Fitting a helical minibinder to a charged, aromatic surface

A surface that mixes charged groups with aromatic rings poses a double problem: a binder must cover the rings while offering partners to the charges it shields from water. Here that surface is formed by loops of a right-handed beta helix domain-containing protein from Erysipelotrichales.

Target sequence, possibly a single domain: MRVIKNQTFDEERALYGSNQVEIVGCQFDGDADGESACKECSNLIVNDCYFNLRYPFWHNHTLSIKESTLTENCRAALWYSSDITIDNTSMLGIKALRECHHVKINDCTIQSPEFGWSVDDIEMN

Starting minibinder, 90 residues: REEVIKAIEKVRRLVPGAKLSNVHKIDRLMEDAVEAASDDKDISFKTKKKVFPVHYEISPLFKKLSKGENPKKTKKQISKRLKRILKILR

Here is the predicted structure of the unmutated complex.
């Protein structure tokens, strides 16, 4: 498993199509649009990361997010993704979940207008 | 609704000319069009729910195209699905 630590990304599709990657202490923020940074990833582990750019996790399969921040600018964060676990994470972007399957959300702060629809098998604690 | 249809028609016109240097730009236009459809108040919730599963099938095809995999076949698969979305929206 590749580990990426303490990097800042603002380019679109920065980690597009990655498999078996862990990102730790990374920031997705900057003047560029930076959309779809982690689109089409699989077996992605996100730990202590900051997401301030739009729709970073479309089409993810097996995604773990913990100790992270998805700001108000991180809208439509998780569309078309499956086997999602989110722990101790702030989720402030509108329209976070669409067309998702098998979602577990634990100990999160959620202020996401239109948070989710078309979501199958969601568990929130 | 009309703006979303125009955006998807633009993507459909660009697909035949897709190549490695521009495929991500075309996919970004597709992403923007679907997000706009999600926000469009003149498109019913029922109609929106028909569009999303079709777009779900399109995104992996753009990934194939970005890798140069079977470009002729992949472009036809994308175009067919864009036609389906336009039919749903009209």
């Amino acid at each position: 498993m590749r580990v990426i630590k303490n990097q800042t990304f603002d380019e679109e599709r920065a980690l597009y199509g990655s498999n078996q990657v862990e990102i730790v202490g990374c920031q997705f923020d900057g003047d560029a649009d930076g959309e779809s940074a982690c689109k089409e990833c699989s077996n992605l582990i996100v730990n202590d990361c900051y997401f301030n750019l739009r729709y970073p996790f479309w089409h993810n399969h097996t995604l773990s997010i913990k100790e992270s921040t998805l700001t108000e600018n991180c809208r439509a964060a998780l569309w078309y993704s499956s086997d999602i676990t989110i722990d101790n994470t702030s989720m402030l972007g509108i329209k976070a979940l669409r067309e998702c399957h098998h979602v577990k959300i634990n100990d999160c702060t959620i202020q996401s207008p239109e948070f989710g629809w078309s979501v199958d098998d969601i568990e929130m604690n | 609704r009309e703006e979303v249809i125009k955006a998807i028609e633009k993507v459909r016109r660009l697909v035949p000319g897709a190549k490695l240097s521009n495929v991500h730009k075309i996919d970004r236009l597709m992403e923007d069009a679907v997000e706009a459809a999600s926000d469009d108040k003149d498109i019913s919730f029922k109609t929106k729910k028909k569009v999303f599963p079709v777009h779900y099938e399109i995104s992996p095809l753009f990934k194939k195209l970005s890798k140069g995999e079977n470009p002729k076949k992949t472009k036809k698969q994308i175009s067919k699905r864009l036609k389906r979305i336009l039919k749903i929206l009209r």

The binder meets these loops with its second and third helices. All structures are models, and every statement about binding is a prediction drawn from them, with nothing measured. Each variant is made from the best design so far and compared with it. Replacements are always in the binder, and because they come in groups, their individual effects can only be inferred.

1. D27->I + E35->Y exchanges acids on helix 2 for uncharged side chains. Binder D27 forms salt bridges with target R13 and K39, while binder E35 pairs with target R75 and K95 and lies against target Y55. Predicted binding is much weaker. No reliable bound arrangement emerges, plausibly because these positive target groups lose their countercharges.

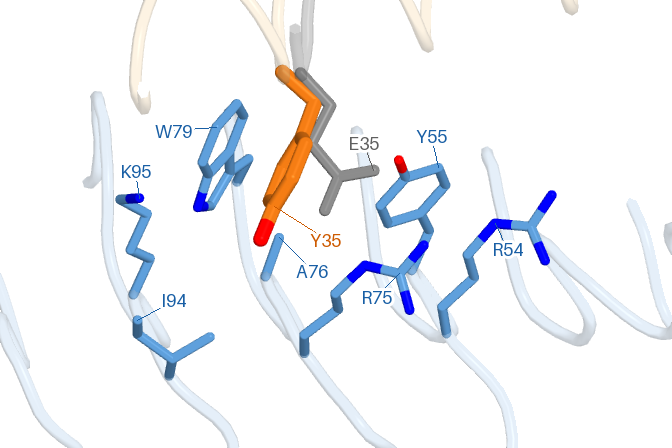
Binder E35->Y near target Y55, R75 and K95, with the old side chain gray, the new one orange and target residues blue. The close-ups each come from a single predicted structure, whose polar contacts are dashed; a bond that most other predictions lack is treated as absent in the text.

2. E31->T + K49->Q + Y56->R alters both helices. Binder E31 pairs with target R13 and K39 and hydrogen-bonds to target S36. K49 rests on target W117, and Y56 on target H59 and Y80. The modelled interface deteriorates. T31 hydrogen-bonds to target K39, Q49 grazes target S118, and R56 pairs with target E99 while still touching target Y80. Threonine may be too short to maintain the polar network around position 31.

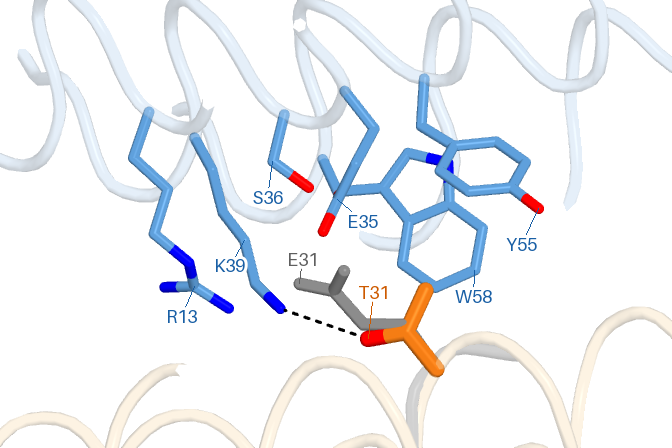
Binder E31->T among target R13, S36, K39, Y55 and W58.

3. E31->R + D39->Q + K49->L reverses the charge facing target R13 and K39, neutralizes an acid paired with target K95, and changes a contact with target W117. The combination is computed to be highly unfavorable. The binder cannot be placed with confidence, and repulsion between its new arginine and the target's basic residues is a likely contributor.

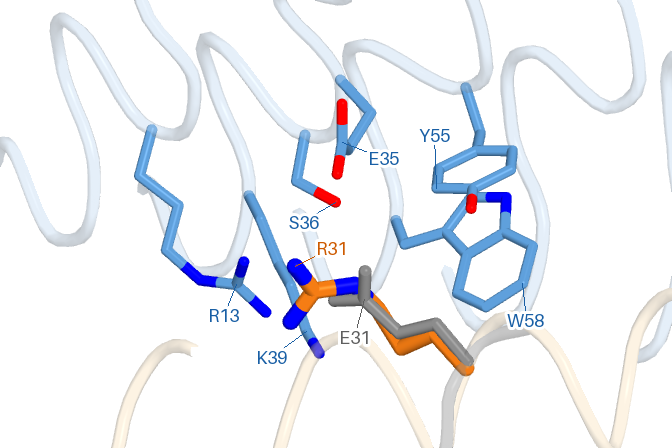
Binder E31->R, overlaid on the earlier design's pose, near target R13, E35 and K39.

4. D27->Q + E31->Y replaces the acids that share target R13 and K39 as salt-bridge partners. Predicted affinity is far lower, and the model gives no dependable contacts. This positive patch is probably left uncompensated, and tyrosine may also crowd the space beside target Y55 and W58.

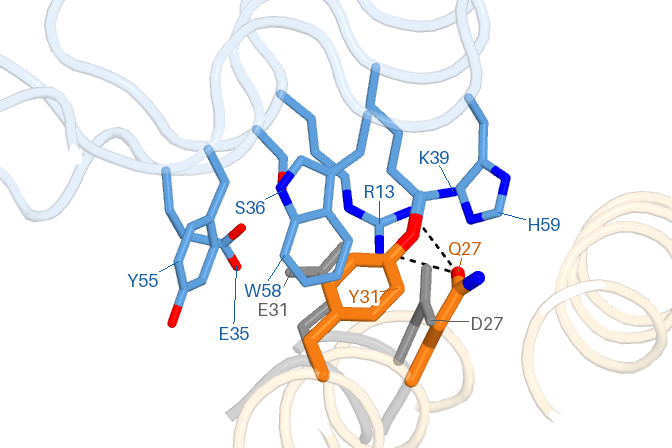
Binder D27->Q + E31->Y beside target R13, K39, Y55 and W58.

5. R28->H + K49->T + P53->H changes an arginine paired with target E12 and E35, a lysine against target W117, and a proline just reaching target E99. Predicted binding is essentially unchanged, so the starting design is kept. Each new residue hydrogen-bonds to its predecessor's partners. These gains may offset the losses, which include the arginine's salt bridges and the contact of binder F52 with target W117.

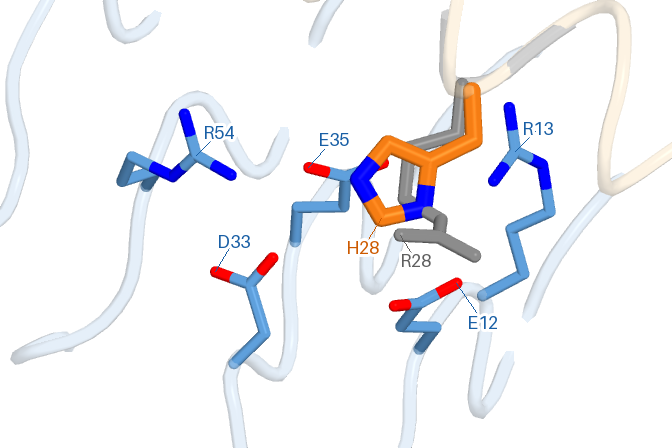
Binder R28->H near target E12, E35 and R54.

6. E31->Q + S38->D + Y56->S removes the charge at 31, opposite target R13 and K39, adds one where serine touches target W79, and trims the ring lying on target H59 and Y80. Predicted binding is stronger, and this becomes the best design so far. Q31 hydrogen-bonds to target R13, E35, S36 and K39, D38 gains salt bridges to target K95 and R98, and S56 still touches target Y80. Glutamine seems to preserve glutamate's reach while aspartate engages another basic patch.

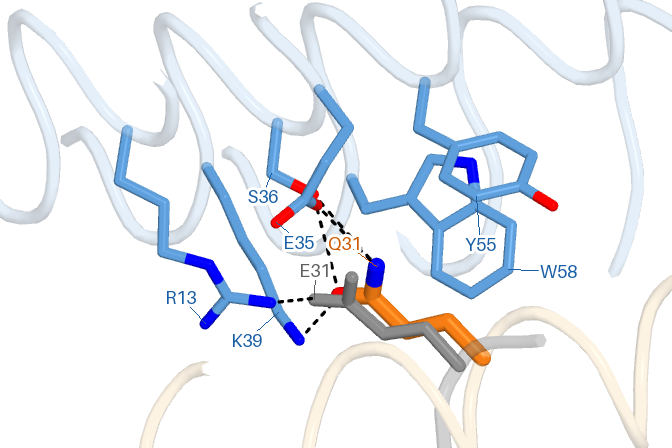
Binder E31->Q among target R13, E35, S36 and K39.

7. D38->Q + H55->L replaces the new partner of target K95 and R98, along with a histidine that lies against target W58 and hydrogen-bonds to target Y80. This is expected to reduce affinity sharply. No convincing complex forms in the model, perhaps because glutamine cannot supply the charge and leucine cannot supply the hydrogen bond.

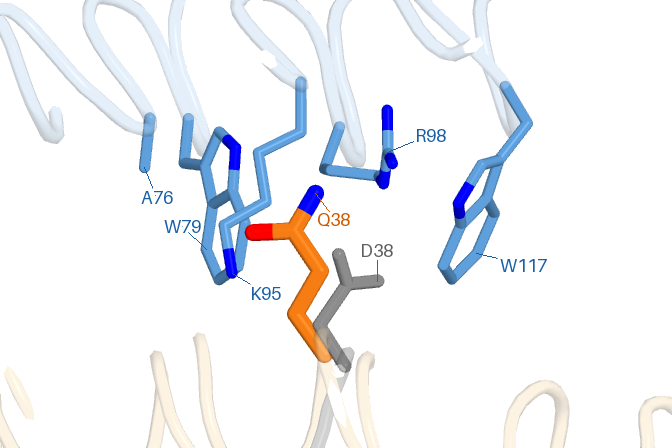
Binder D38->Q, overlaid on the earlier design's pose, near target W79, K95 and R98.

8. H24->M + D27->W + F45->I changes a histidine against target R13 and Y16, the aspartate paired with target R13 and K39, and a ring on target W117. Predicted binding is far weaker, with the binder's position unresolved. A bulky indole in place of a small acid probably suits the basic patch poorly, although the other replacements may contribute.

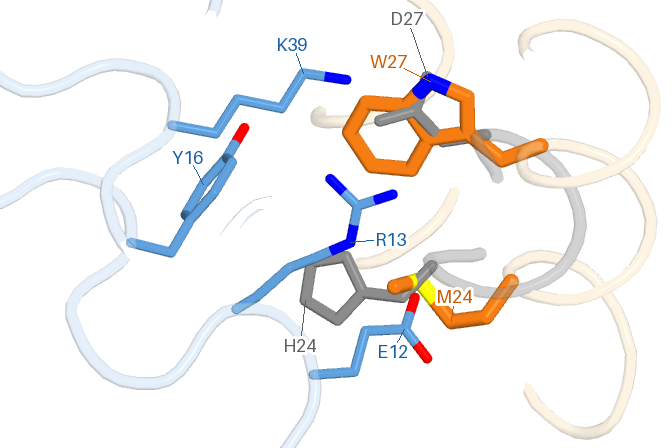
Binder H24->M + D27->W near target R13, Y16 and K39.

9. D38->Y + S56->F introduces rings where aspartate meets target W79, K95 and R98 and serine meets target Y80. The pair is computed to be strongly unfavorable and yields no trustworthy pose. Since the starting design accommodates a ring at 56, suspicion falls more on the added bulk and lost charge at 38.

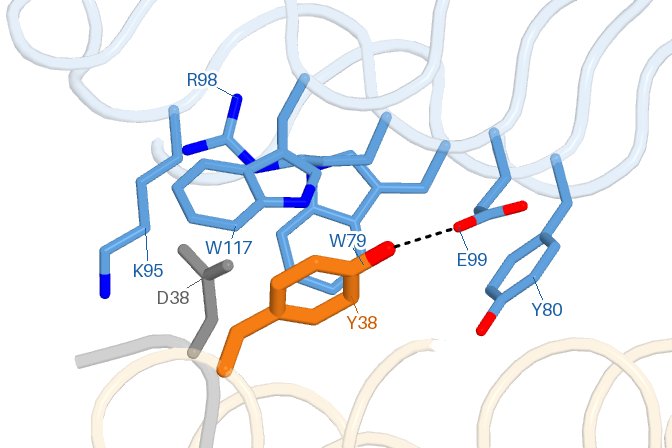
Binder D38->Y beside target W79, K95, R98 and W117.

10. D27->E + D39->W + F52->D lengthens the acid facing target R13 and K39 and removes the one now paired with target R75 and K95. It also replaces a ring nestled among target W79, Y80, R98, E99 and W117. Predicted affinity is much lower, and new contacts cannot be assigned. Aspartate at 52 would sacrifice aromatic packing and bring negative charge near target E99, one of several possible causes.

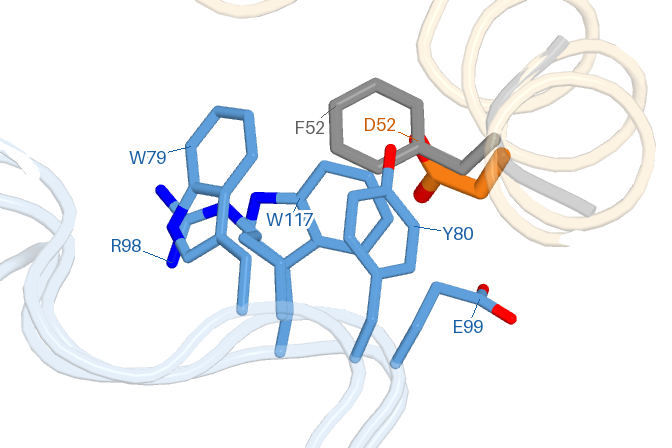
Binder F52->D, overlaid on the earlier design's pose, among target W79, Y80, E99 and W117.

11. D38->E + F62->I + S66->D extends the partner of target K95 and R98 and changes residues that only brush target Y16. The modelled interface deteriorates greatly. Yet E38 keeps the salt bridges and hydrogen-bonds to target W117, I62 grazes target R13, and D66 bonds with target R13 and Y16. Some contacts disappear, including binder H24 with target Y16, but the contacts do not readily explain so large a decline.

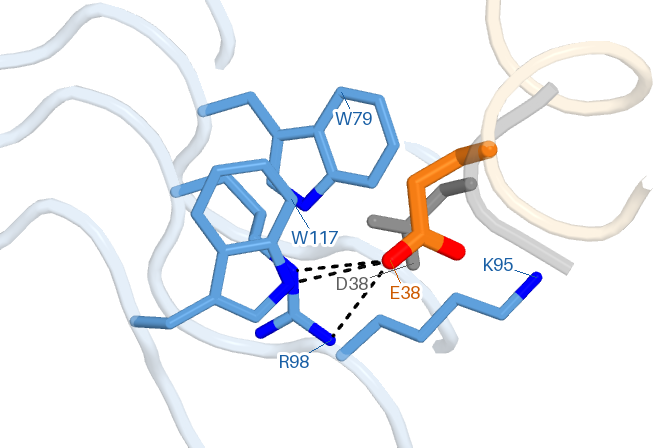
Binder D38->E with target W79, K95, R98 and W117.

12. R28->Y + D38->L replaces an arginine lying against target E35, close to the like-charged target R54, and the aspartate paired with target K95 and R98. Predicted binding is much weaker, without a well-defined complex. Any relief of repulsion at 28 may be outweighed by placing a nonpolar leucine beside positive charges.

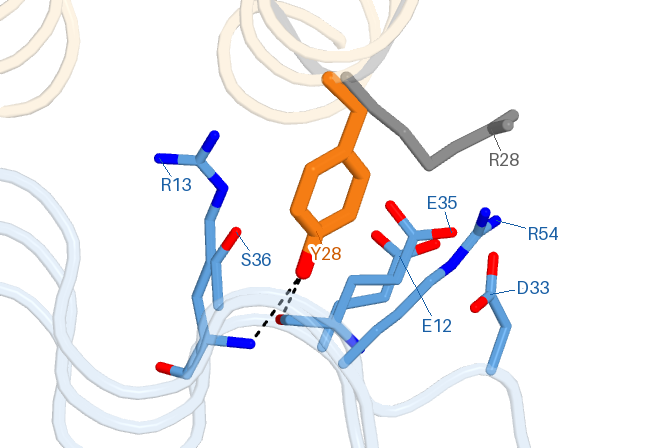
Binder R28->Y near target E12, D33, E35 and R54.

13. D39->Q + S66->G neutralizes the partner of target R75 and K95 and removes a side chain at the edge of target Y16. Predicted affinity is lower. Q39 touches target K95 without the salt bridges, and G66 makes no lasting contact. Lost charge pairing is a reasonable explanation, though glycine may also loosen the helix.

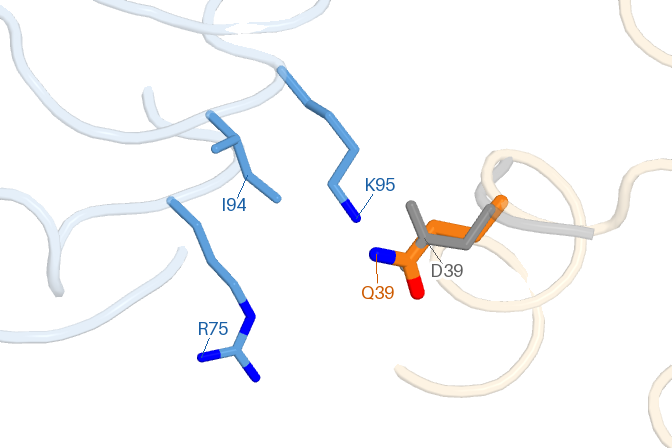
Binder D39->Q beside target R75, I94 and K95.

14. H24->N + K63->F changes the histidine on target R13 and Y16 and a lysine lying along target Y16 and E40. The modelled interface improves, and both replacements are carried forward. N24 retains contact with target R13, while F63 covers target Y16, G17 and E40. A flat ring may fit the surface beside a tyrosine and a glycine better than a flexible lysine does.

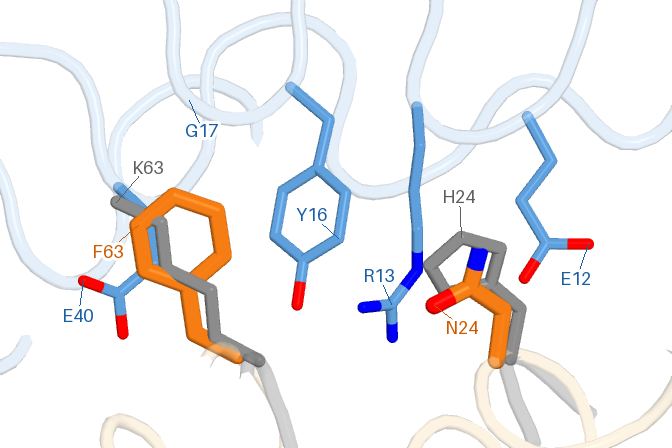
Binder H24->N + K63->F near target R13, Y16, G17 and E40.

15. P53->Q + S66->R replaces a helix 3 proline now resting against target E99 and the serine skimming target Y16. The pair is expected to enhance affinity and joins the best design so far. Q53 scarcely reaches target E99, but R66 lies against target Y16, and binder D38 gains a hydrogen bond to target W117. Arginine's reach may help, as may removing a proline that could distort the helix.

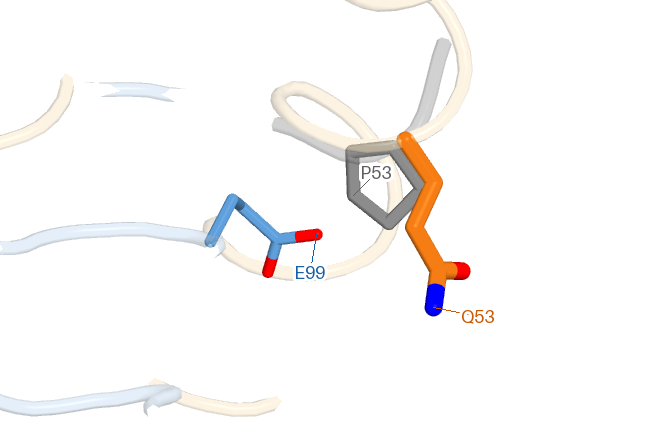
Binder P53->Q beside target E99.

16. N24->Y + D27->Y puts rings at positions that both touch target R13, with D27 also forming salt bridges to target R13 and K39. Predicted affinity is far lower, and the variant is set aside. Its placement is uncertain, but lost charge and crowding around target R13 are plausible causes.

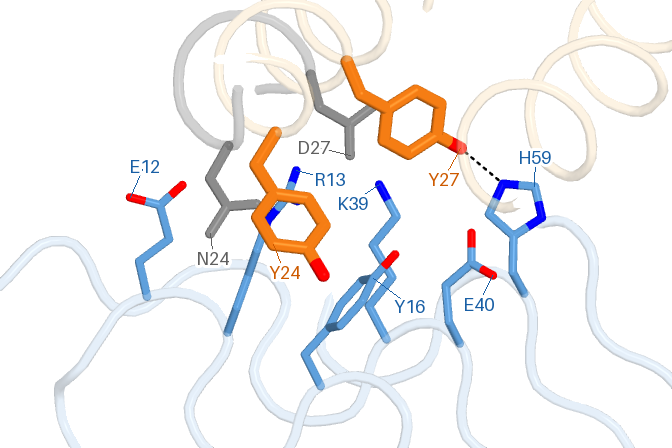
Binder N24->Y + D27->Y near target R13, Y16 and K39.

The best design overall is variant 15, which carries H24->N + E31->Q + S38->D + P53->Q + Y56->S + K63->F + S66->R. Its interface is modelled with confidence, and its predicted binding is much stronger than that of the starting design.

Final sequence: REEVIKAIEKVRRLVPGAKLSNVNKIDRLMQDAVEAADDDKDISFKTKKKVFQVHSEISPLFFKLRKGENPKKTKKQISKRLKRILKILR

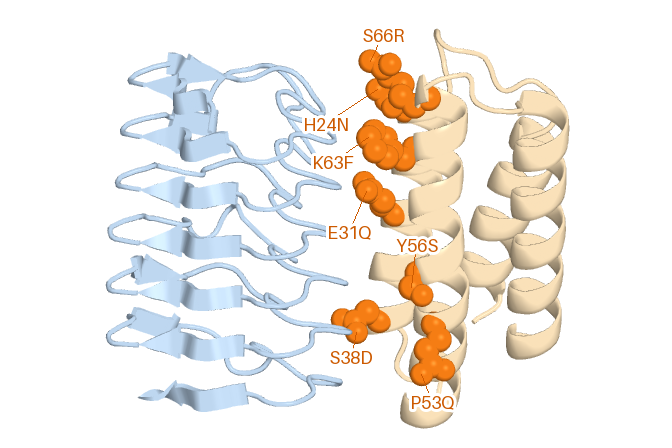
The final complex, with the target pale blue, the binder pale orange and side chains that differ from the start as orange spheres.

On helix 2, the predictions favor acids facing the target's basic residues: D27 for target R13 and K39, D32 for target R54, and E35, D38 and D39 for the patch of target R75, K95 and R98. Aspartate is the favored choice at 38, where even glutamate appears only in a much poorer variant. At 31, the best design uses glutamine, which is long enough to hydrogen-bond to target E35, S36 and K39 while lying against target Y55 and W58.

On helix 3, the predictions favor side chains that cover the target's rings. Binder F45, K48 and F52 meet target W117, F52 also reaches target W79 and Y80, H55 joins target W58 and Y80, and F63 and R66 lie on target Y16. Small serines suffice at 56 and 59, and the favored helix has glutamine in place of proline at 53.

The predictions disfavor variants that strip the acids from binder positions 27, 35, 38 or 39, put arginine or tyrosine at 31, or place an acid at 52. Each preference rests on combined replacements, so the overall pattern is better supported than any single choice: acids opposite the basic patches, and rings or long side chains over the aromatic ones.